# Variants of a minibinder against a nuclear transport factor 2 family protein

The target is a bacterial protein of the nuclear transport factor 2 family, possibly a single domain of it, and the binder is a helical design of 66 residues. All structures and shifts in binding here come from computation, not from measurement.

Target sequence: MTDSERQATELLQEWMAAFNARDLPRWAATFNYPSVRLASGRLIIFESAASHRPDVFERLAGIGWDHSAWDHHRVINSSDDKVHFDTRFTRYRADGSIIGAYDSIYVVTRQDGHWGVAGRSSFAP

Starting binder: MTEEEAIRRFERLFDGSDPILNRIIEALKEEKSPRRRKIILNFLGWIAEILNGEAKIILEEYERSQ

The predicted pose of the binder on its target:
Amino acid sequence: MTDSERQATELLQEWMAAFNARDLPRWAATFNYPSVRLASGRLIIFESAASHRPDVFERLAGIGWDHSAWDHHRVINSSDDKVHFDTRFTRYRADGSIIGAYDSIYVVTRQDGHWGVAGRSSFAP
Amino acid sequence: MTEEEAIRRFERLFDGSDPILNRIIEALKEEKSPRRRKIILNFLGWIAEILNGEAKIILEEYERSQ
Repeated sequence: MTDSERQATELLQEWMAAFNARDLPRWAATFNYPSVRLASGRLIIFESAASHRPDVFERLAGIGWDHSAWDHHRVINSSDDKVHFDTRFTRYRADGSIIGAYDSIYVVTRQDGHWGVAGRSSFAP
Repeated sequence: MTEEEAIRRFERLFDGSDPILNRIIEALKEEKSPRRRKIILNFLGWIAEILNGEAKIILEEYERSQ
């Protein structure tokens, strides 16, 4: 595993930890901007940290979401400044029951010395 | 090469073959900002790189199992 692959994997771990902590500024800091998400038949460009909806965690909690976990995040290919991941994560309710499990492609890039999510093609709604 | 030519070449490459890729191409054609079109073009390029990486992994795993 290369240093780039290791650092990008650590970035995905921080992304999940920040998301589970419901810490929007911490989570937004795990992206590189602009960041593209293709999901639910829509392509959205997140121009900056401010582009994330302030109610993102409340909306998920409204359908019972308590926390998520990576099932895997496997490196597909990489370069010195970009890692492509095949990922799957599961959303859980507080009682441990499963809301859903979702495959995605994550593109993690290094820009100006910062590793961050710059692209996602996701089956997570 | 111009953005217009890049769009035409991607369109010819992917046209009619995959609804997900077609959605990206449609988003690209609908986008009026040159800066945002470049962002979508880069994303489409990343998808192509990802497909190549997965094809190599599939082949390697198949060969290992022979």

The binder lies across the target's strands. From helix 3, Phe43 rests on target Val36, Leu38, Leu43 and Arg120, while Trp46 meets target Lys82, Val107 and Ala118. Binder Arg35 and Arg36 form salt bridges with target Glu47, and binder Glu49 pairs with target Lys82. Helix 2 flanks this region at target Leu38, Gly41 and Leu43, and helix 4 reaches target Arg74 and Ile76.

Each mutant is compared with the parent sequence, meaning the best design up to that point.

## 1. p.Ile40Asn

Binder Ile40, in helix 3, lies against target Leu43 and Ile45. Following p.Ile40Asn, the binder is predicted to hold the target about as tightly as the parent sequence, which stays in place. Asn40 keeps target Leu43 but loses Ile45, amid other shifts along the interface. A fully hydrophobic side chain appears unnecessary here.

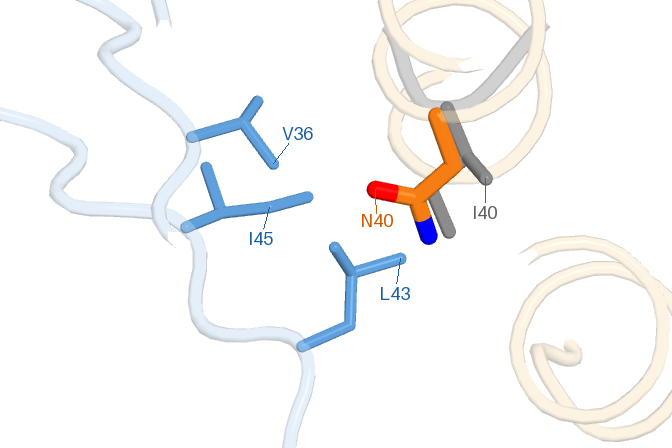
The p.Ile40Asn site, with the old side chain in gray, the new one in orange, and target Val36, Leu43 and Ile45 in blue. These views use one predicted model apiece and draw its polar contacts as dashes; the text goes by what most predictions agree on, which may be fewer bonds.

## 2. p.Ile39Val

Binder Ile39, also in helix 3, touches target Pro34 and Ile45. The binder bearing p.Ile39Val is expected to stick about as well as the parent sequence, and is not kept. Valine reaches the same partners, so isoleucine's extra carbon probably adds little.

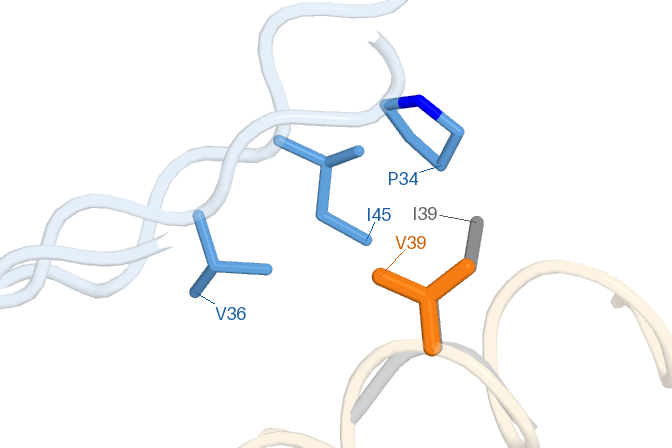
The p.Ile39Val change beside target Pro34, Val36 and Ile45.

## 3. p.Trp46Tyr + p.Gly53Met

Binder Trp46 covers target Lys82, Val107 and Ala118, while Gly53 in helix 4 only grazes target Ile76 and Asn77. Placed in the parent sequence, the pair seems unfavorable to predicted binding and is dropped. Met53 settles against both nearby residues, but Tyr46 loses target Ala118, and binder Glu49 loses its backbone hydrogen bond to target Asn77. The smaller ring may be responsible, though this mutant cannot separate the changes.

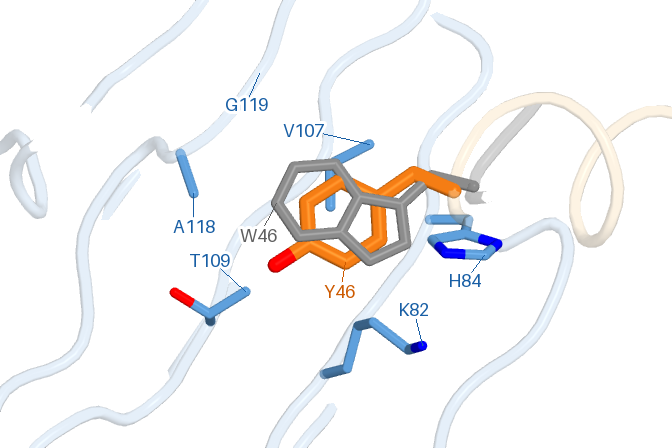
The p.Trp46Tyr change among target Lys82, His84, Val107, Thr109, Ala118 and Gly119.

## 4. p.Ile50Leu

Binder Ile50, in helix 3, sits on target His84 and Ile105. With p.Ile50Leu, computed binding is up, and this mutant becomes the parent sequence. Leu50 adds target Ile76, and binder Trp46 now reaches target Thr109. Leucine's different branching may improve the fit enough to offset losses elsewhere, including the salt bridge from binder Glu54 to target Arg74.

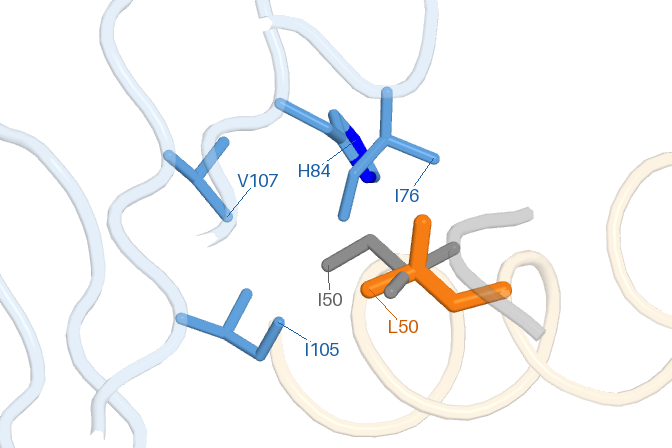
The p.Ile50Leu change with target Ile76, His84, Ile105 and Val107.

## 5. p.Ile20Trp + p.Ala27Val

In binder helix 2, Ile20 skims target Leu38, Ser121 and Phe123, and Ala27 rests on target Leu43. The combined change badly hurts predicted binding and is discarded. Trp20 presses on target Leu38 and Phe123, but Val27 scarcely reaches target Leu43, and binder Phe43 loses that leucine. The added bulk may disturb how the helices sit, although neither change is tested alone.

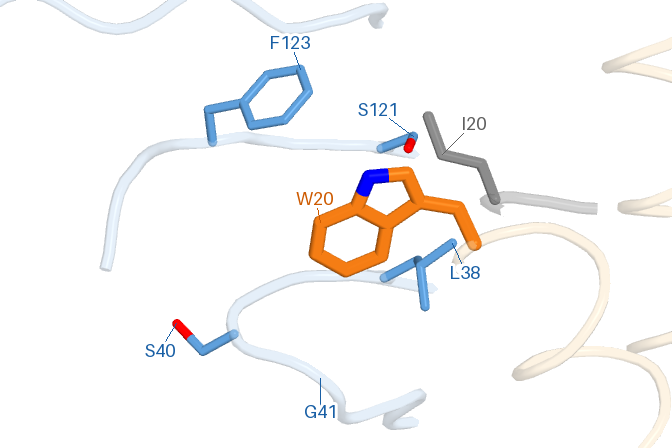
The p.Ile20Trp change near target Leu38, Ser40, Gly41, Ser121 and Phe123.

## 6. p.Arg23Ser + p.Ile47Met

Binder Arg23, in helix 2, lies against target Gly41 and hydrogen bonds to its backbone. Ile47, in helix 3, brushes target Ile105 and Ser121. Following both changes, the binder is predicted to bind far less tightly, so the parent sequence stands. Ser23 loses the hydrogen bond and only grazes target Leu38, while Met47 makes slight contact with target Val107 and Ser121. Either the short serine or the flexible methionine could carry the cost.

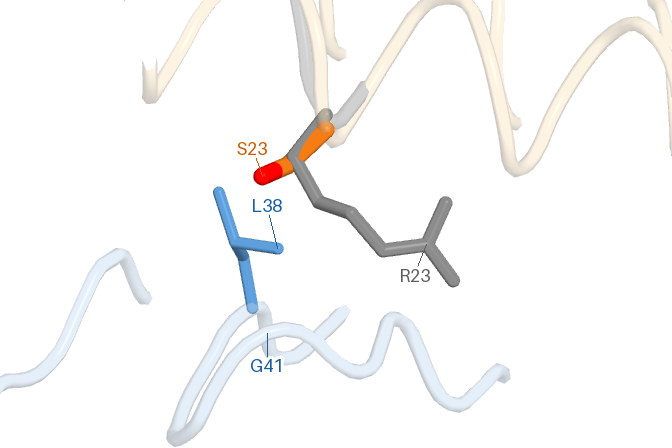
The p.Arg23Ser change next to target Leu38 and Gly41.

## 7. p.Arg23Leu

Binder Arg23, the partner of target Gly41, now changes alone. The binder bearing p.Arg23Leu is modelled to stick about as well as the parent sequence, which is retained. Leu23 has only glancing contact with target Leu38 and Gly41. The hydrogen bond therefore looks dispensable, and its loss alone is unlikely to explain mutant 6.

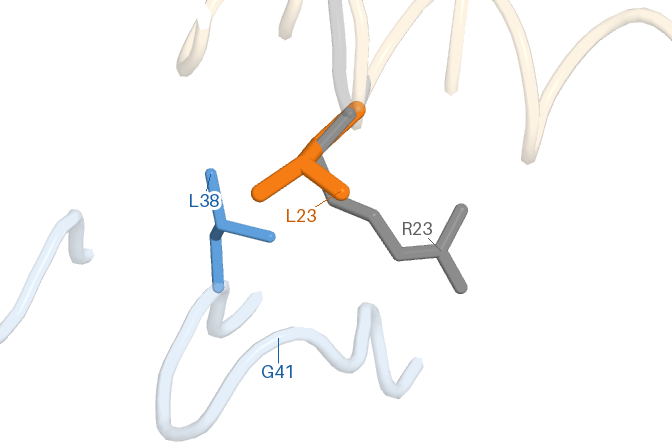
The p.Arg23Leu change next to target Leu38 and Gly41.

## 8. p.Trp46Tyr

In the current parent sequence, Trp46 spans target Lys82, Val107, Thr109 and Ala118. On its own, p.Trp46Tyr appears highly unfavorable to computed binding and is not kept. Tyr46 holds target Lys82 and Val107 but loses Thr109 and Ala118. The broad indole of tryptophan probably covers these neighboring strands in a way a single ring cannot.

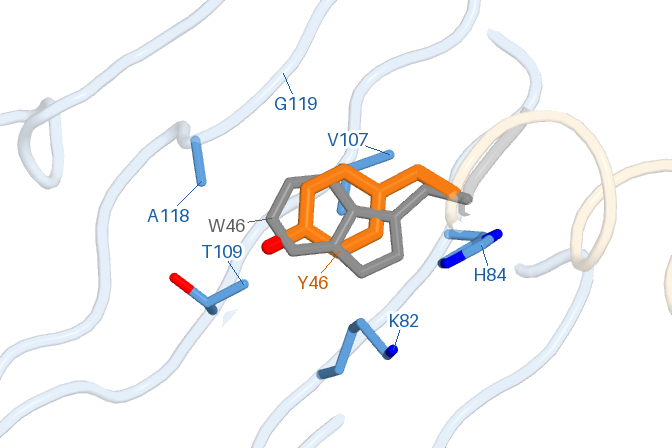
The p.Trp46Tyr change against target Lys82, His84, Val107, Thr109, Ala118 and Gly119.

## 9. p.Phe43Leu

Binder Phe43 nestles among target Val36, Leu38, Leu43, Gly119, Arg120 and Ser121. With p.Phe43Leu, predicted binding is sharply down against the parent sequence, and the change is dropped. The mutant cannot be placed reliably on the target, so its contacts are unknown. Leucine plausibly lacks the reach and flat face needed to fill this patch.

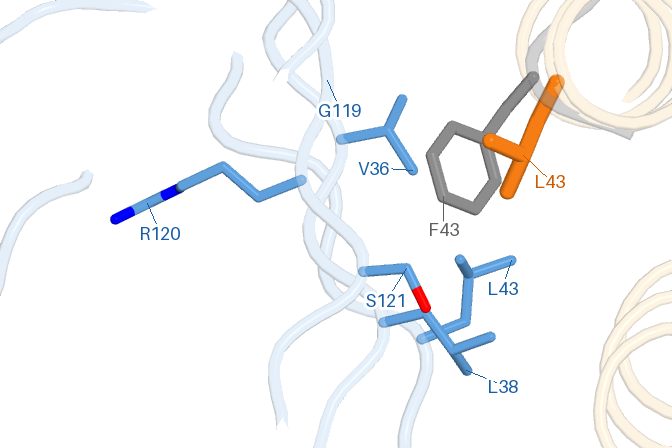
The p.Phe43Leu change with target Val36, Leu38, Leu43, Gly119, Arg120 and Ser121.

## 10. p.Ile24Leu + p.Leu50Thr

Binder Ile24, in helix 2, touches target Leu38, and binder Leu50 touches target Ile76, His84 and Ile105. The double change greatly hurts modelled binding and is set aside. Both new residues keep those partners, with Thr50 now hydrogen bonding to the histidine. However, binder Phe43 loses target Leu38 and Leu43, and binder Ile40 loses target Ile45. Looser hydrophobic packing is a likely cause, and either change could produce it.

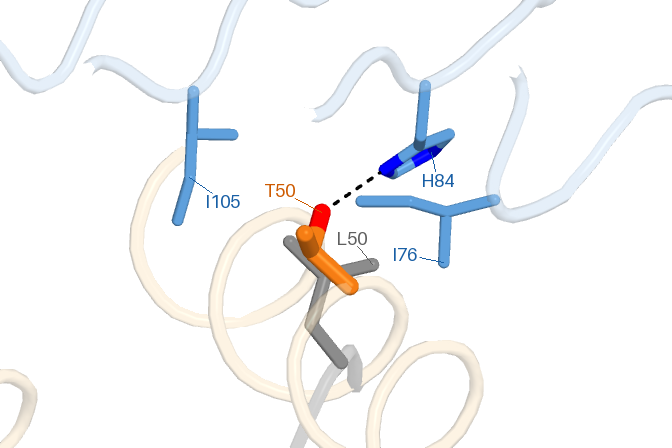
The p.Leu50Thr change beside target Ile76, His84 and Ile105.

## 11. p.Leu51Lys

Binder Leu51, in helix 3, makes no lasting contact with the target. Following p.Leu51Lys, the binder is predicted to bind far more tightly, and it becomes the parent sequence. Lys51 has no consistent partner either, so the contacts do not explain the gain. Lysine might suit a solvent-facing position or favorably shift the binder's charge.

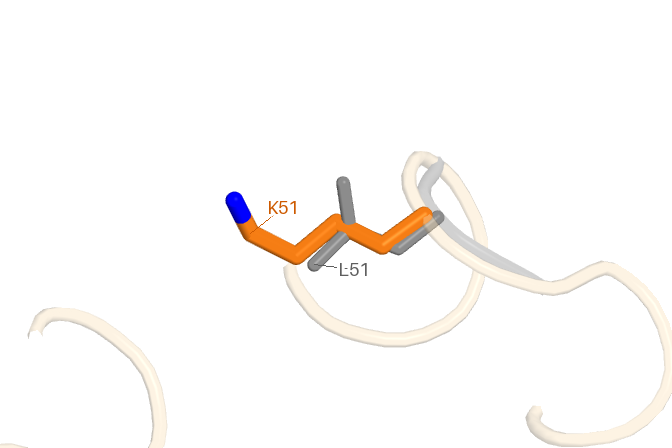
The p.Leu51Lys change, with no target residue near enough to draw.

## 12. p.Asn42Arg + p.Leu50Ser

In binder helix 3, Asn42 has no regular target partner, while Leu50 lies on target Ile76, His84 and Ile105. The binder bearing both changes is expected to stick better than the parent sequence, and replaces it. Ser50 gives up target Ile76, keeps Ile105 and hydrogen bonds to His84. Binder Trp46 gains a backbone hydrogen bond to that histidine, and binder Ile47 settles onto target Ile105 and Ser121. The small serine may let the helix sit closer. Arg42 finds no stable contact, but a contribution from it cannot be excluded.

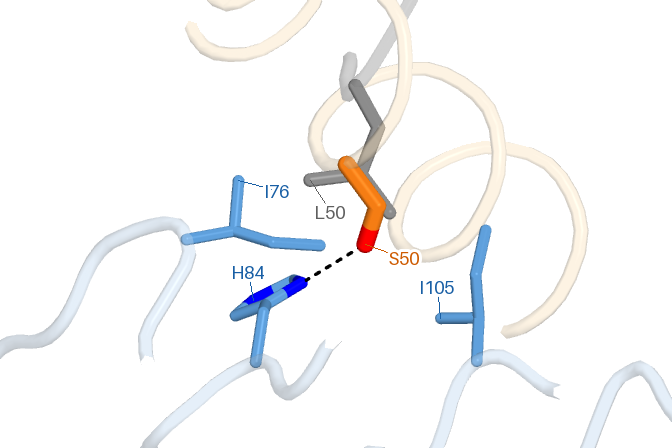
The p.Leu50Ser change beside target Ile76, His84 and Ile105.

## 13. p.Arg35Asn

Binder Arg35, early in helix 3, forms a salt bridge with target Glu47. In the parent sequence, p.Arg35Asn seems inconsequential for predicted binding and is not adopted. Asn35 does not engage the target. The bridge may be worth little because binder Arg36 also pairs with that glutamate.

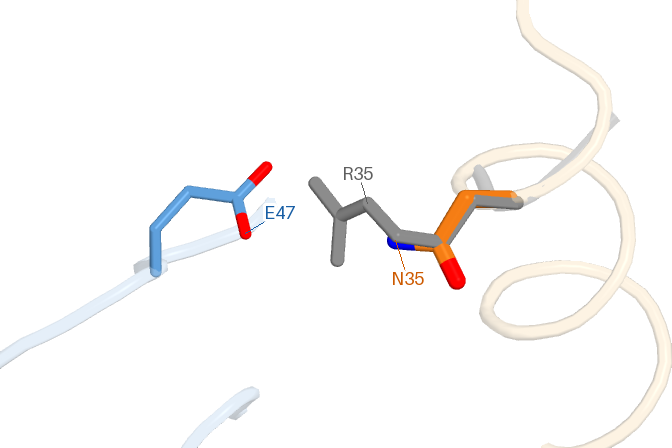
The p.Arg35Asn change and target Glu47.

## 14. p.Arg35Leu

Binder Arg35, paired with target Glu47, is now exchanged for a hydrophobic residue. With p.Arg35Leu, computed binding is essentially flat, and the parent sequence stays. Leu35 also lacks a steady partner. Tolerance of both polar and nonpolar replacements suggests that this position contributes little.

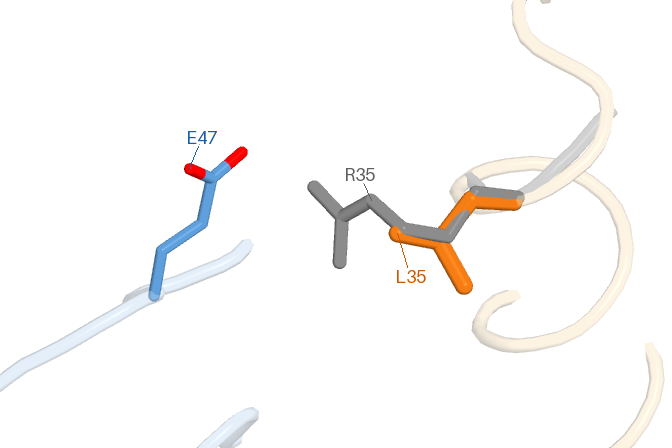
The p.Arg35Leu change and target Glu47.

## 15. p.Ile39Leu

Binder Ile39 still rests on target Pro34 and Ile45. The p.Ile39Leu change is roughly neutral for predicted binding and is not carried forward. Leucine keeps the same contacts, as valine does, so this patch seems to accept aliphatic side chains of varied shape.

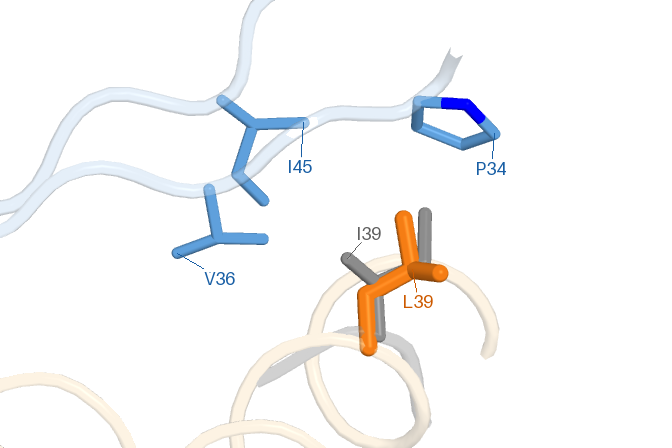
The p.Ile39Leu change beside target Pro34, Val36 and Ile45.

## 16. p.Ala27Ile

Binder Ala27 meets target Leu43. Following p.Ala27Ile, the binder is expected to bind about as tightly as the parent sequence, which is retained. Ile27 keeps that contact, while binder Arg36 loses its salt bridge to target Glu47. There appears to be room for a branched residue here, which points toward Trp20 as the trouble in mutant 5, though the backgrounds differ.

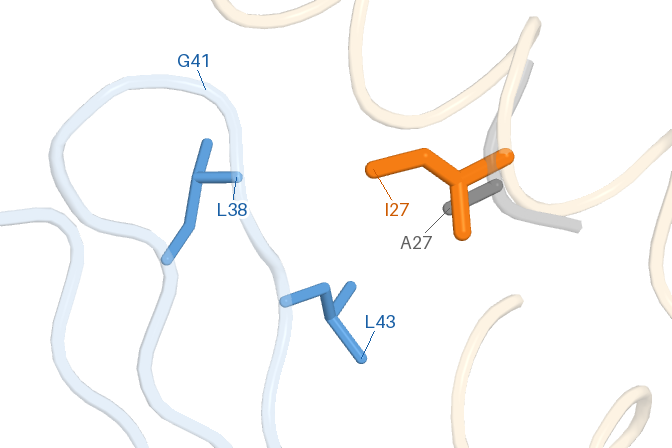
The p.Ala27Ile change near target Leu38, Gly41 and Leu43.

## 17. p.Trp46Phe + p.Ile47Val

Binder Trp46 covers target Lys82, His84, Val107, Thr109 and Ala118, with a backbone hydrogen bond to the histidine. Binder Ile47 touches target Ile105 and Ser121. The binder bearing both changes is predicted to stick worse than the parent sequence and is dropped. Phe46 keeps the hydrogen bond but no longer packs against target His84 or Thr109, and Val47 merely brushes target Ser121. Both side chains shrink, so lost coverage at either could explain the decline.

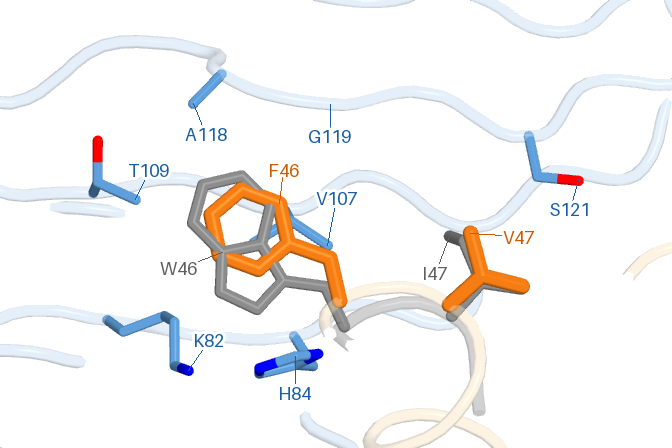
The p.Trp46Phe + p.Ile47Val changes with target Lys82, His84, Val107, Thr109, Ala118, Gly119 and Ser121.

## 18. p.Arg35Gln + p.Phe43Leu

Binder Arg35 pairs with target Glu47, and binder Phe43 contacts target Val36, Leu38, Leu43 and Gly119 through Ser121. Placed in the parent sequence, these changes appear unfavorable to modelled binding and are not kept. Gln35 loses the bridge, and binder Leu43 retains only target Val36 and Gly119. Given the tolerance at position 35 and the result of mutant 9, the missing aromatic ring is the likelier cause.

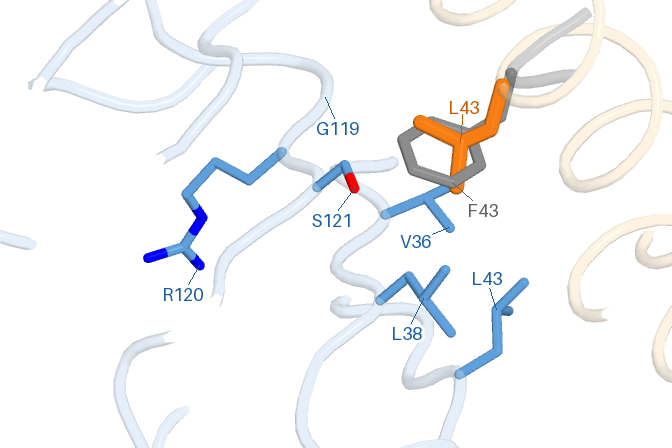
The p.Phe43Leu change among target Val36, Leu38, Leu43, Gly119, Arg120 and Ser121.

## 19. p.Arg23Asp + p.Lys51Gly

Binder Arg23 hydrogen bonds to the backbone of target Gly41, and binder Lys51 now lightly touches target Ile105. With both changes, predicted binding is far down, and the parent sequence stands. Asp23 lies against target Leu38 and Gly41 without the hydrogen bond, and Gly51 has no lasting contact. Binder Ile47 loses its packing on target Ile105 and Ser121, and binder Glu49 its hydrogen bond to target Asn77. Glycine may loosen helix 3, or a carboxylate may be costly beside a leucine; the two effects are not separated.

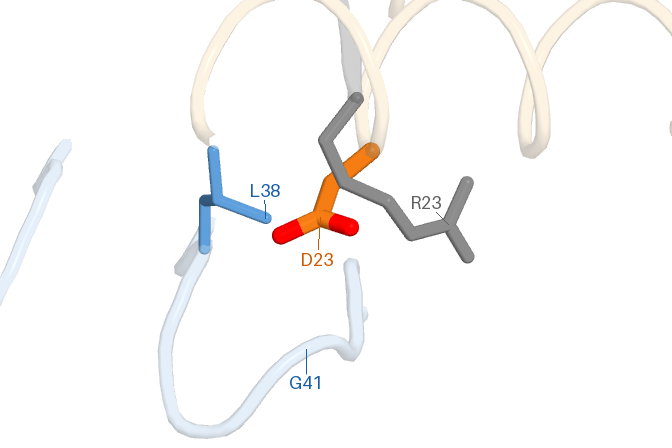
The p.Arg23Asp change next to target Leu38 and Gly41.

## The final design

The best design is mutant 12, which differs from the start by p.Asn42Arg + p.Ile50Ser + p.Leu51Lys. It is predicted to bind far better than the starting binder, and its interface is modelled with confidence.

Final binder: MTEEEAIRRFERLFDGSDPILNRIIEALKEEKSPRRRKIILRFLGWIAESKNGEAKIILEEYERSQ

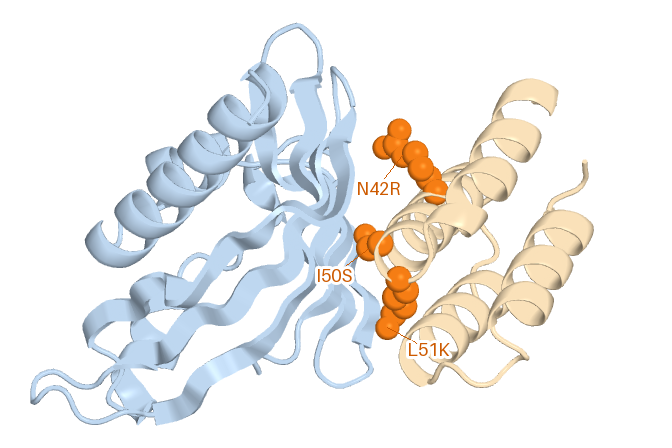
The final complex, with the target in pale blue, the binder in pale orange, and side chains that differ from the start as orange spheres.

## What this target wants from a binder

The predictions favor a helix that lays large aromatic side chains across the target's strands: phenylalanine at binder position 43, over target Val36, Leu38 and Leu43, and tryptophan at 46, spanning target Lys82, Val107, Thr109 and Ala118. Binder Ile47 and Glu49 add contacts nearby. At binder position 50, facing target His84, leucine is preferred to isoleucine, and a small hydrogen-bonding serine does better still when accompanied by Arg42. Lysine is strongly favored over leucine at 51, despite little direct contact.

Binder positions 23, 27, 35, 39 and 40 tolerate the single changes tried, and neither the Arg23 hydrogen bond nor the Arg35 salt bridge appears essential. The predictions argue most clearly against smaller side chains at 43 or 46. They also caution against tryptophan at 20, serine or aspartate at 23, leucine at 24, methionine or valine at 47, threonine at 50 and glycine at 51, although each of these is seen only alongside a second change.